# Designing a Minibinder for a Lacinutrix DUF1508 Protein

The starting design was an 88-residue helical minibinder set against a DUF1508 domain-containing protein from Lacinutrix.

Target: MAVYEIYIPKRGEFRVLLKINSEITFVSQAYASKVESLEAIRQLRNYSDDVAAYKKKKLKCGSWCFEVLKPFNKAFLGRSSTYIDEASVSKKIIEMKTLAPKAKLKSEALVLS

Starting binder: MIDYDKEIKELSKEVNKERGPYGAITSREAKYFLKKAAKKGEEKFKAVAEVFKKILERPELAYLVLDPADEDDAVEKLIEEFEEWKAQ

This is the structural model for those sequences.
């Protein structure tokens, strides 16, 4: 079960989370408005079914993650949670690619606080 | 005085490597930042430890760890982001 949520970590900052089975899999860049975060969800639904949107990255700490980029211009949409190895990231990319295009948005009123 | 090795081990162990249902990072991130902070002194170490303790309570704050990237000033950036979050 995959669900988008809009998270407001502080006033004037909006982020999109994608949760798969209640686990945070993806966190978007910061947006200045709710409207921008809703547009980001639309973009994620449009681009997340394309493997070209995903770029694996090894962090200095030794963990792995993936970045999500618009395929066309490489504009950054956000990045995944971290995993212990590249194989785990590969599996999560497939999982997000499969589920994110059709994931539902959790009620906007429930996410704003 | 802080026993850094003990504190780092205990805190990073709570930050699960494969994450439970709510985790967004592994113990590697915690170990990395805590070790770097410890080398910078007690004040920095305590600040970073507070970040990870808060992330255990509120996993959506994991973006604070993911945003600093692989920068030389990653510890300072992490602390700044957290202080901005707290100040709201």
């Amino acid at each position: 079960m995959a669900v988008y949520e809009i998270y407001i970590p502080k006033r004037g900052e909006f982020r999109v989370l994608l949760k798969i089975n209640s686990e945070i899999t993806f966190v978007s860049q910061a947006y200045a408005s709710k409207v921008e975060s809703l547009e980001a969800i639309r973009q994620l639904r449009n681009y997340s079914d394309d493997v070209a949107a995903y770029k694996k990255k090894k962090l200095k700490c030794g963990s792995w993650c993936f970045e999500v980029l618009k395929p066309f211009n490489k504009a950054f949409l956000g990045r995944s949670s971290t995993y212990i190895d590249e194989a785990s990231v590969s599996k999560k990319i497939i999982e997000m690619k499969t589920l994110a295009p059709k994931a539902k948005l959790k009620s906007e009123a429930l996410v704003l606080s | 005085m802080i026993d850094y090795d003990k504190e780092i081990k205990e805190l990073s162990k709570e930050v699960n490597k494969e994450r439970g249902p709510y985790g967004a990072i592994t113990s590697r991130e915690a170990k990395y930042f805590l070790k770097k902070a410890a080398k910078k002194g007690e004040e920095k170490f305590k600040a970073v430890a507070e970040v990870f303790k808060k992330i255990l309570e509120r996993p959506e704050l994991a973006y604070l760890v993911l945003d600093p990237a692989d920068e030389d000033d990653a510890v300072e950036k992490l602390i700044e982001e957290f202080e901005e979050w707290k100040a709201q």

The binder sat on two patches. Its helix 2 and the preceding loop met target K60–S63 and T82–I84, while helices 4 and 5 covered target Y7, P9, K10 and R15. All structures, and all verdicts on whether binding rose, fell or held, were computed rather than measured.

Each mutant was made from the baseline, the best design up to that point. Substitutions always refer to the binder.

## 1. E29A + Q88M

Binder E29 hydrogen-bonded to target S63 and T82, and Q88 to the target backbone at P9–R11. The calculation disfavored the mutant, which had no reliable pose. Neither new side chain could make those bonds, but their separate costs were unknown.

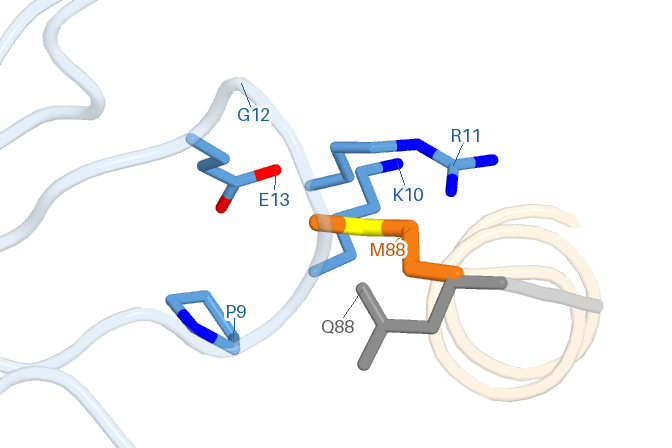
Q88M overlaid on the earlier pose near target P9–E13, with the old side chain gray, the new one orange and target residues blue. In every panel, a dashed line is a polar contact in that particular model; the discussion ignores those that don't recur across predictions.

## 2. E18T + R28V + E60Q

Binder E18 had no stable contact, R28 hydrogen-bonded to the backbone of target G62 and I84, and E60 lay against target Y7. The score was essentially unchanged, and the baseline stayed. V28 touched only target G62, while Q60 still met Y7. Arginine's bonds appeared dispensable, unless another substitution compensated.

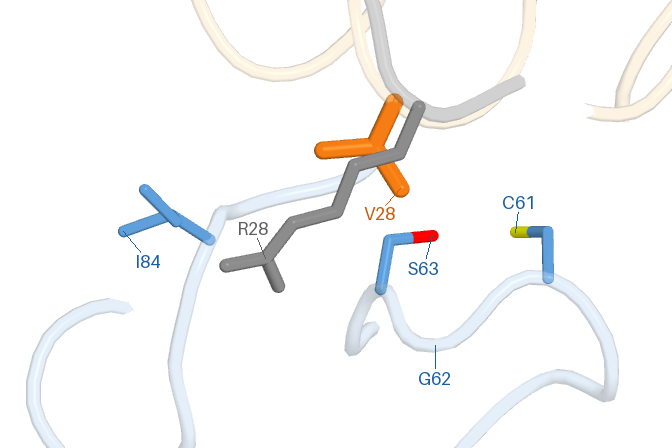
R28V beside target C61, G62, S63 and I84.

## 3. R58P + E60F

Binder R58 made no lasting contact, and E60 rested on target Y7. This pair was inferior by the score and could not be placed with confidence. Proline may have strained the loop before helix 4, or phenylalanine may have crowded the interface.

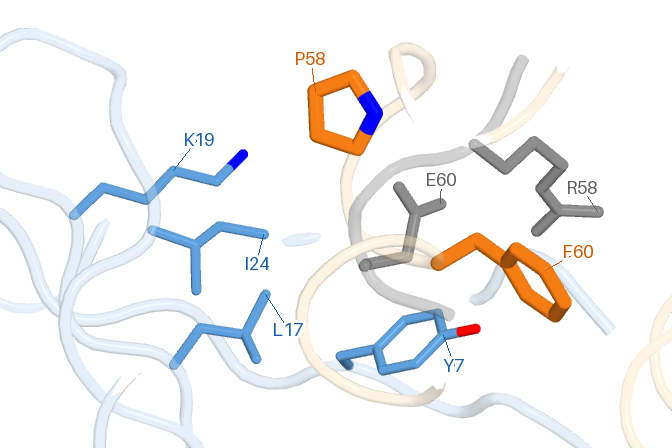
R58P and E60F near target Y7, L17, K19 and I24.

## 4. Y22G

Binder Y22, in the loop after helix 1, had no persistent target contact. The calculation strongly favored glycine, and this mutant became the baseline.

G22 made no stable contact either, and two hydrogen bonds disappeared elsewhere, so contacts did not explain the gain. Glycine reaches backbone angles that other residues find costly, which may have let the loop settle.

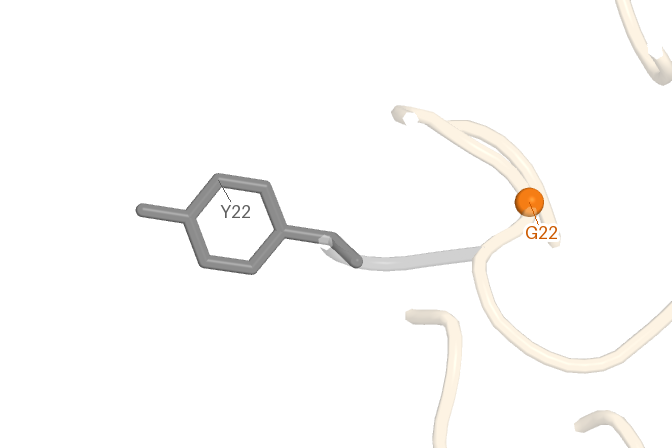
Y22G, with the old binder overlaid on the new pose and no target residue close enough to draw.

## 5. R58S + Y63L

Binder R58 lacked a stable partner, whereas Y63 packed against target Y7, P9 and R15. The mutant proved far inferior by the score, with no dependable pose. Losing the ring seemed the likelier cause, since leucine offers no flat face to proline or arginine.

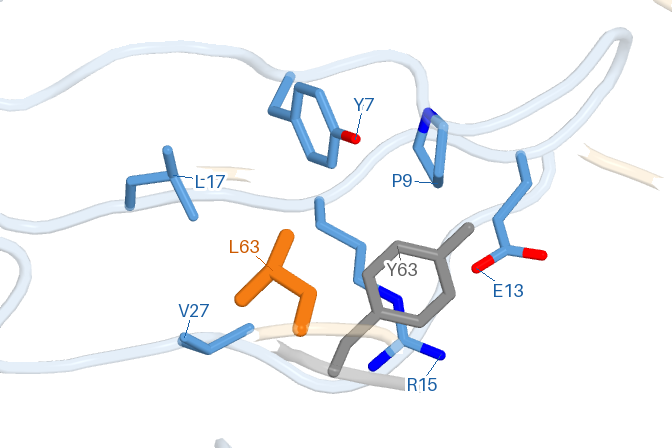
Y63L among target Y7, P9, R15 and L17.

## 6. R28L + E29P

Binder R28 bonded to the backbone of target G62 and I84, and E29 to target S63 and T82. The calculation disfavored the pair. L28 still lay on target G62 and S63, and P29 on C61 and T82, but their hydrogen bonds were gone. Removing both polar side chains together may have left the target's polar groups unsatisfied.

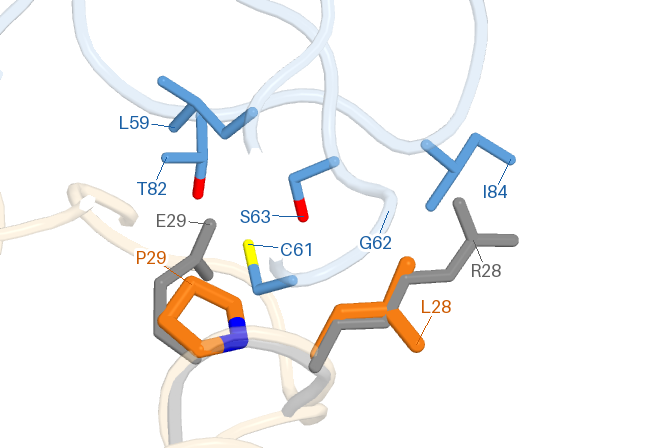
R28L and E29P against target C61–S63, T82 and I84.

## 7. G23A + R28K + V51A

Binder G23 grazed target I24, R28 bonded to the backbone of target G62 and I84, and V51 had no stable contact. Superior by the score, this mutant became the baseline.

K28 only brushed the target, and neither alanine held a contact. Binder T26 regained a hydrogen bond to target S63 and L66 reached target V27, but two other bonds were lost. No single cause stood out.

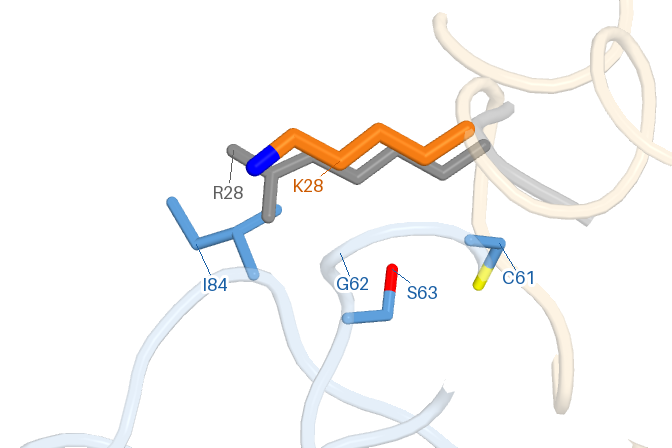
R28K beside target C61–S63 and I84.

## 8. G22P + E29K + P59F + Y63F

Binder G22 had no stable contact, E29 bonded to target T82, P59 skimmed target I24, and Y63 covered target Y7, P9 and R15. The calculation strongly disfavored the set and found no trustworthy pose. Possible causes included a stiffened loop, a lysine placed near target K60, and the missing tyrosine hydroxyl.

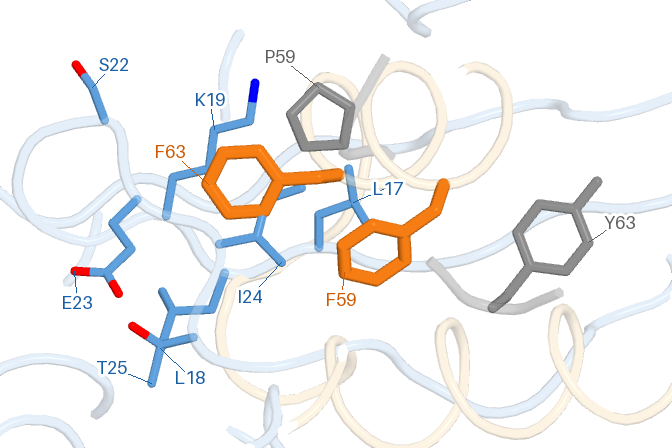
Y63F and P59F overlaid on the earlier pose, with target L17–K19 and S22–T25.

## 9. A24Y + Y63H

Binder A24 shared a backbone hydrogen bond with target T82, and Y63 sat on target Y7, P9 and R15. By the score the mutant was much inferior, and its placement was uncertain. A bulky residue could have disturbed the backbone pairing, while histidine's smaller, more polar ring may have packed poorly.

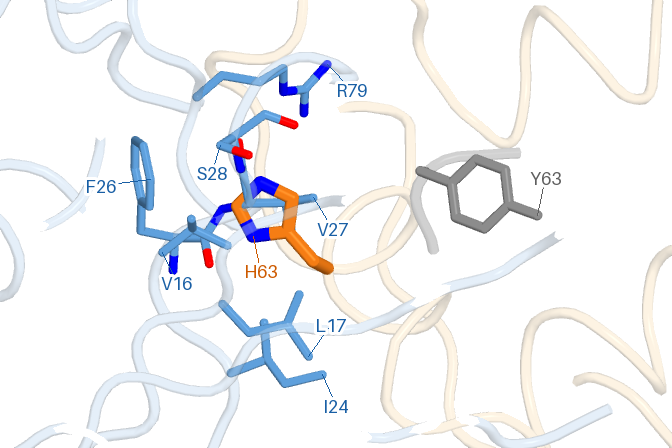
Y63H overlaid on the earlier pose, with target L17, I24, V27 and R79.

## 10. P59T + E60D + L66K + Q88L

Binder P59 lightly touched target I24, E60 met target Y7 and L112, L66 lay on target V27 and R79, and Q88 on target K10. The combination was heavily disfavored by the calculation, leaving no credible pose. One suspect was K66, which traded hydrophobic packing for a positive charge near target R79.

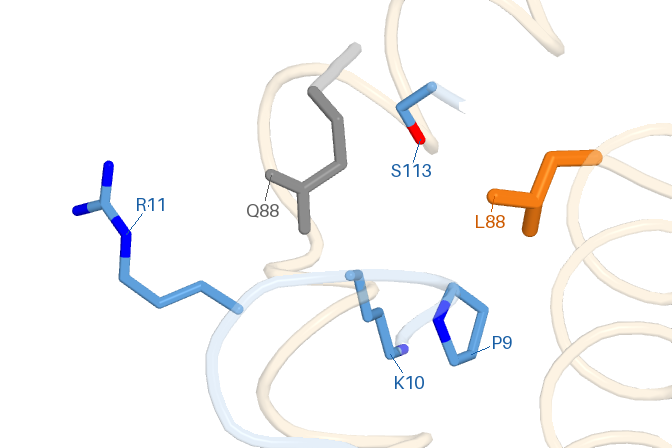
Q88L overlaid on the earlier pose near target P9, K10 and R11.

## 11. R19K + T26D + E29P + R58N

Binder R19 grazed target I84, and R58 the target's C-terminus. T26 hydrogen-bonded to target S63, and E29 to target T82. The calculation favored this mutant, and all four substitutions entered the baseline.

D26 bonded to both target S63 and T82, K19 reached the T82 backbone, and K28 gained bonds to the G62 and I84 backbone. P29 rested on target C61, and N58 held no contact. Aspartate may have taken over the bonding role of E29, which would explain why proline was tolerated here, unlike in mutant 6.

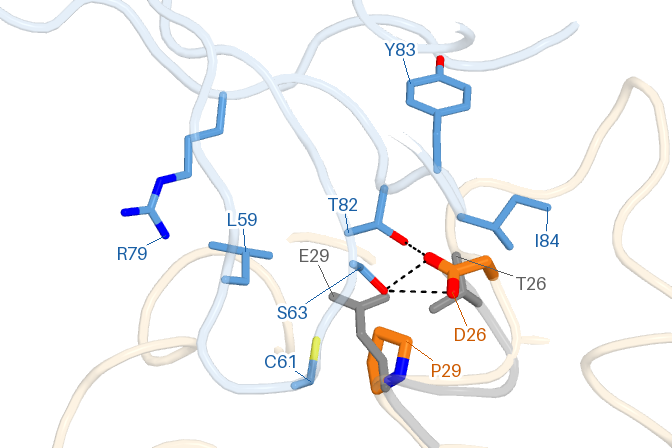
T26D and E29P facing target C61, S63 and T82–I84.

## 12. A69I

Binder A69 packed against target L59. The calculation had no real preference, so alanine stayed. Isoleucine also reached target C61, but D26 lost its packing on target Y83 and K28 its bond to target G62. Gains and losses may have cancelled.

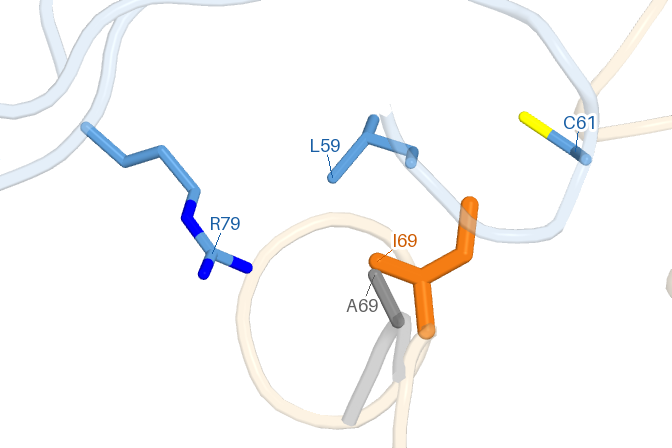
A69I near target L59, C61 and R79.

## 13. G20K + D26L

Binder G20 brushed target E23, while D26 bonded to target S63 and T82. The result was markedly inferior by the score. K20 found no stable partner, L26 hardly reached target T82, and binder K19 and A24 lost their bonds to the target backbone. Leucine cannot accept hydrogen bonds through its side chain, which probably loosened the network, though losing glycine may also have mattered.

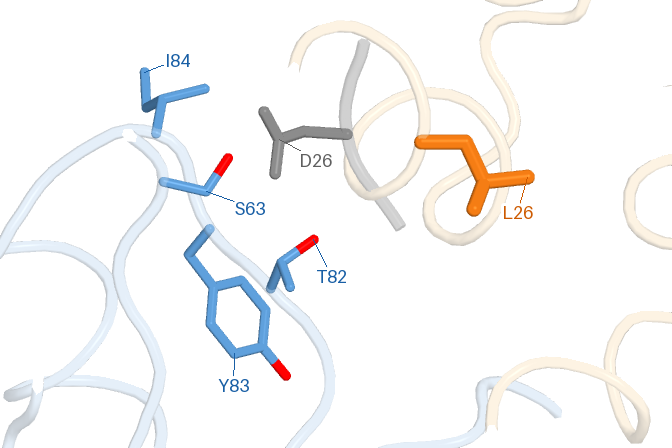
D26L beside target S63 and T82–I84.

## 14. P21A + K28R + Y32F + Y63K

Binder P21 skimmed target E23, and K28 bonded to the backbone of target G62 and I84. Y32 lay on target K60 and C61, and Y63 on target Y7, P9 and R15. The calculation strongly disfavored the mutant, and no clear pose emerged. K63 was a plausible cause, replacing a ring with a positive charge beside target R15.

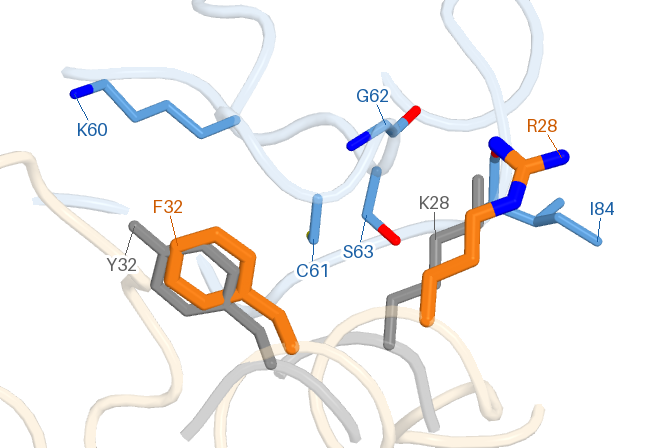
K28R and Y32F near target K60–S63 and I84.

## 15. E60M + D67W

Binder E60 touched target Y7, and D67 formed a salt bridge with target R15. By the score, the pair fell far below the baseline. M60 added target L17, and W67 spread over target R15, F76, R79 and their neighbors. However, the salt bridge vanished, as did the bonds from binder K19 and A24 to target T82. The added bulk apparently shifted the binder at the expense of specific pairings.

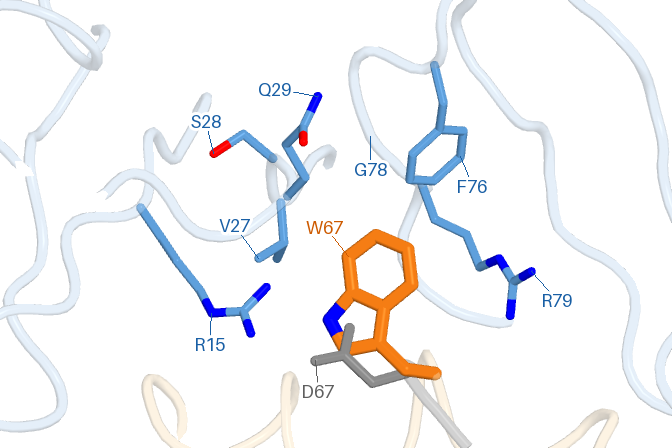
D67W against target R15, V27–Q29, F76 and R79.

## 16. P21K + A23G

Binder P21 and A23 each grazed target E23. The calculation favored this mutant by a wide margin, making it the baseline.

Neither new residue held a contact, and K28 merely traded its bond to target G62 for packing on S63. Removing proline and restoring glycine may have relaxed the turn, although A23 had belonged to a favored set in mutant 7.

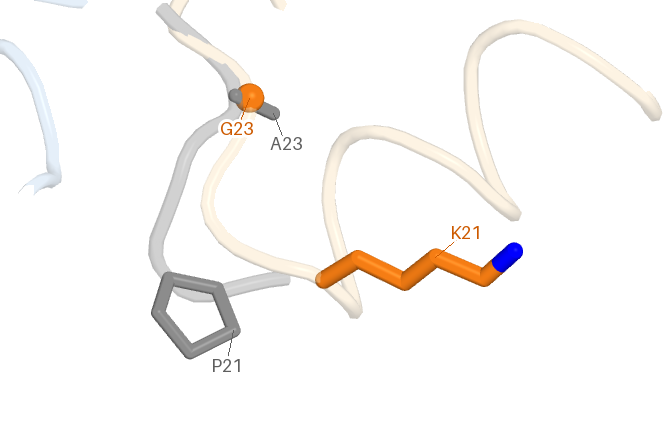
P21K and A23G, with the old binder overlaid on the new pose and no target residue close enough to draw.

## 17. K19E + G22S

Binder K19 bonded to the backbone of target T82 and packed on Y83, while G22 brushed target E23 and I24. This mutant was far inferior by the score and was not kept. Neither replacement held a contact. Glutamate cannot donate a hydrogen bond to a backbone carbonyl, and serine may have restricted the turn.

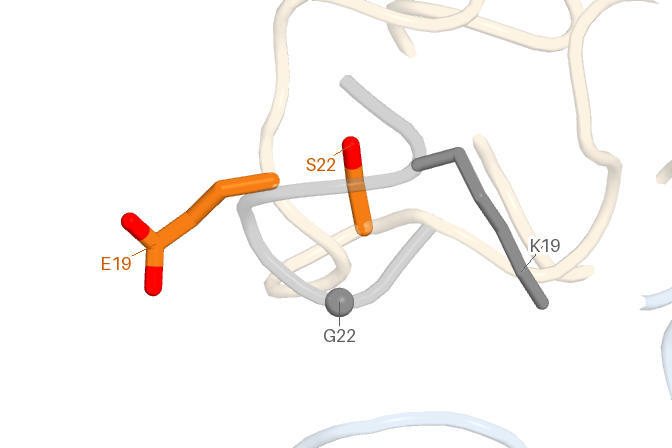
K19E and G22S, with the old binder overlaid on the new pose and no target residue close enough to draw.

## The final design

Mutant 16 was the best overall, far superior to the start by the score and with a confidently predicted interface. It carried R19K, P21K, Y22G, T26D, R28K, E29P, V51A and R58N.

Final binder: MIDYDKEIKELSKEVNKEKGKGGAIDSKPAKYFLKKAAKKGEEKFKAVAEAFKKILENPELAYLVLDPADEDDAVEKLIEEFEEWKAQ

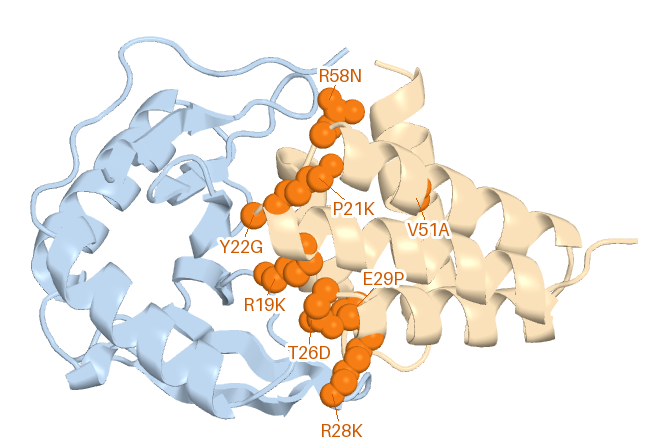
The final complex, with the target pale blue, the binder pale orange and side chains that differ from the start as orange spheres.

## What the predictions favored

At target S63 and T82–I84, the predictions favored a polar network: aspartate at binder 26, lysine donors at 19 and 28, and backbone pairing by a small residue at 24. Proline suited binder 29 in that setting, and Y32 covered target K60 and C61. Glycine at binder 22 gave the only gain isolated to one substitution, suggesting that the turn's shape mattered.

On the other patch, they favored tyrosine at binder 63 over target Y7, P9 and R15, and leucine at 66 against target V27. Acidic residues met the target's positive charges: binder D67 paired with R15, D70 with K57, D72 with K60, and E81 and E84 with K10.

The predictions argued against replacing binder Y63 or G22, reversing the charge at 19, and putting hydrophobic bulk at 26 or 67. Each of these was tried only alongside other substitutions, so its individual cost remained an inference.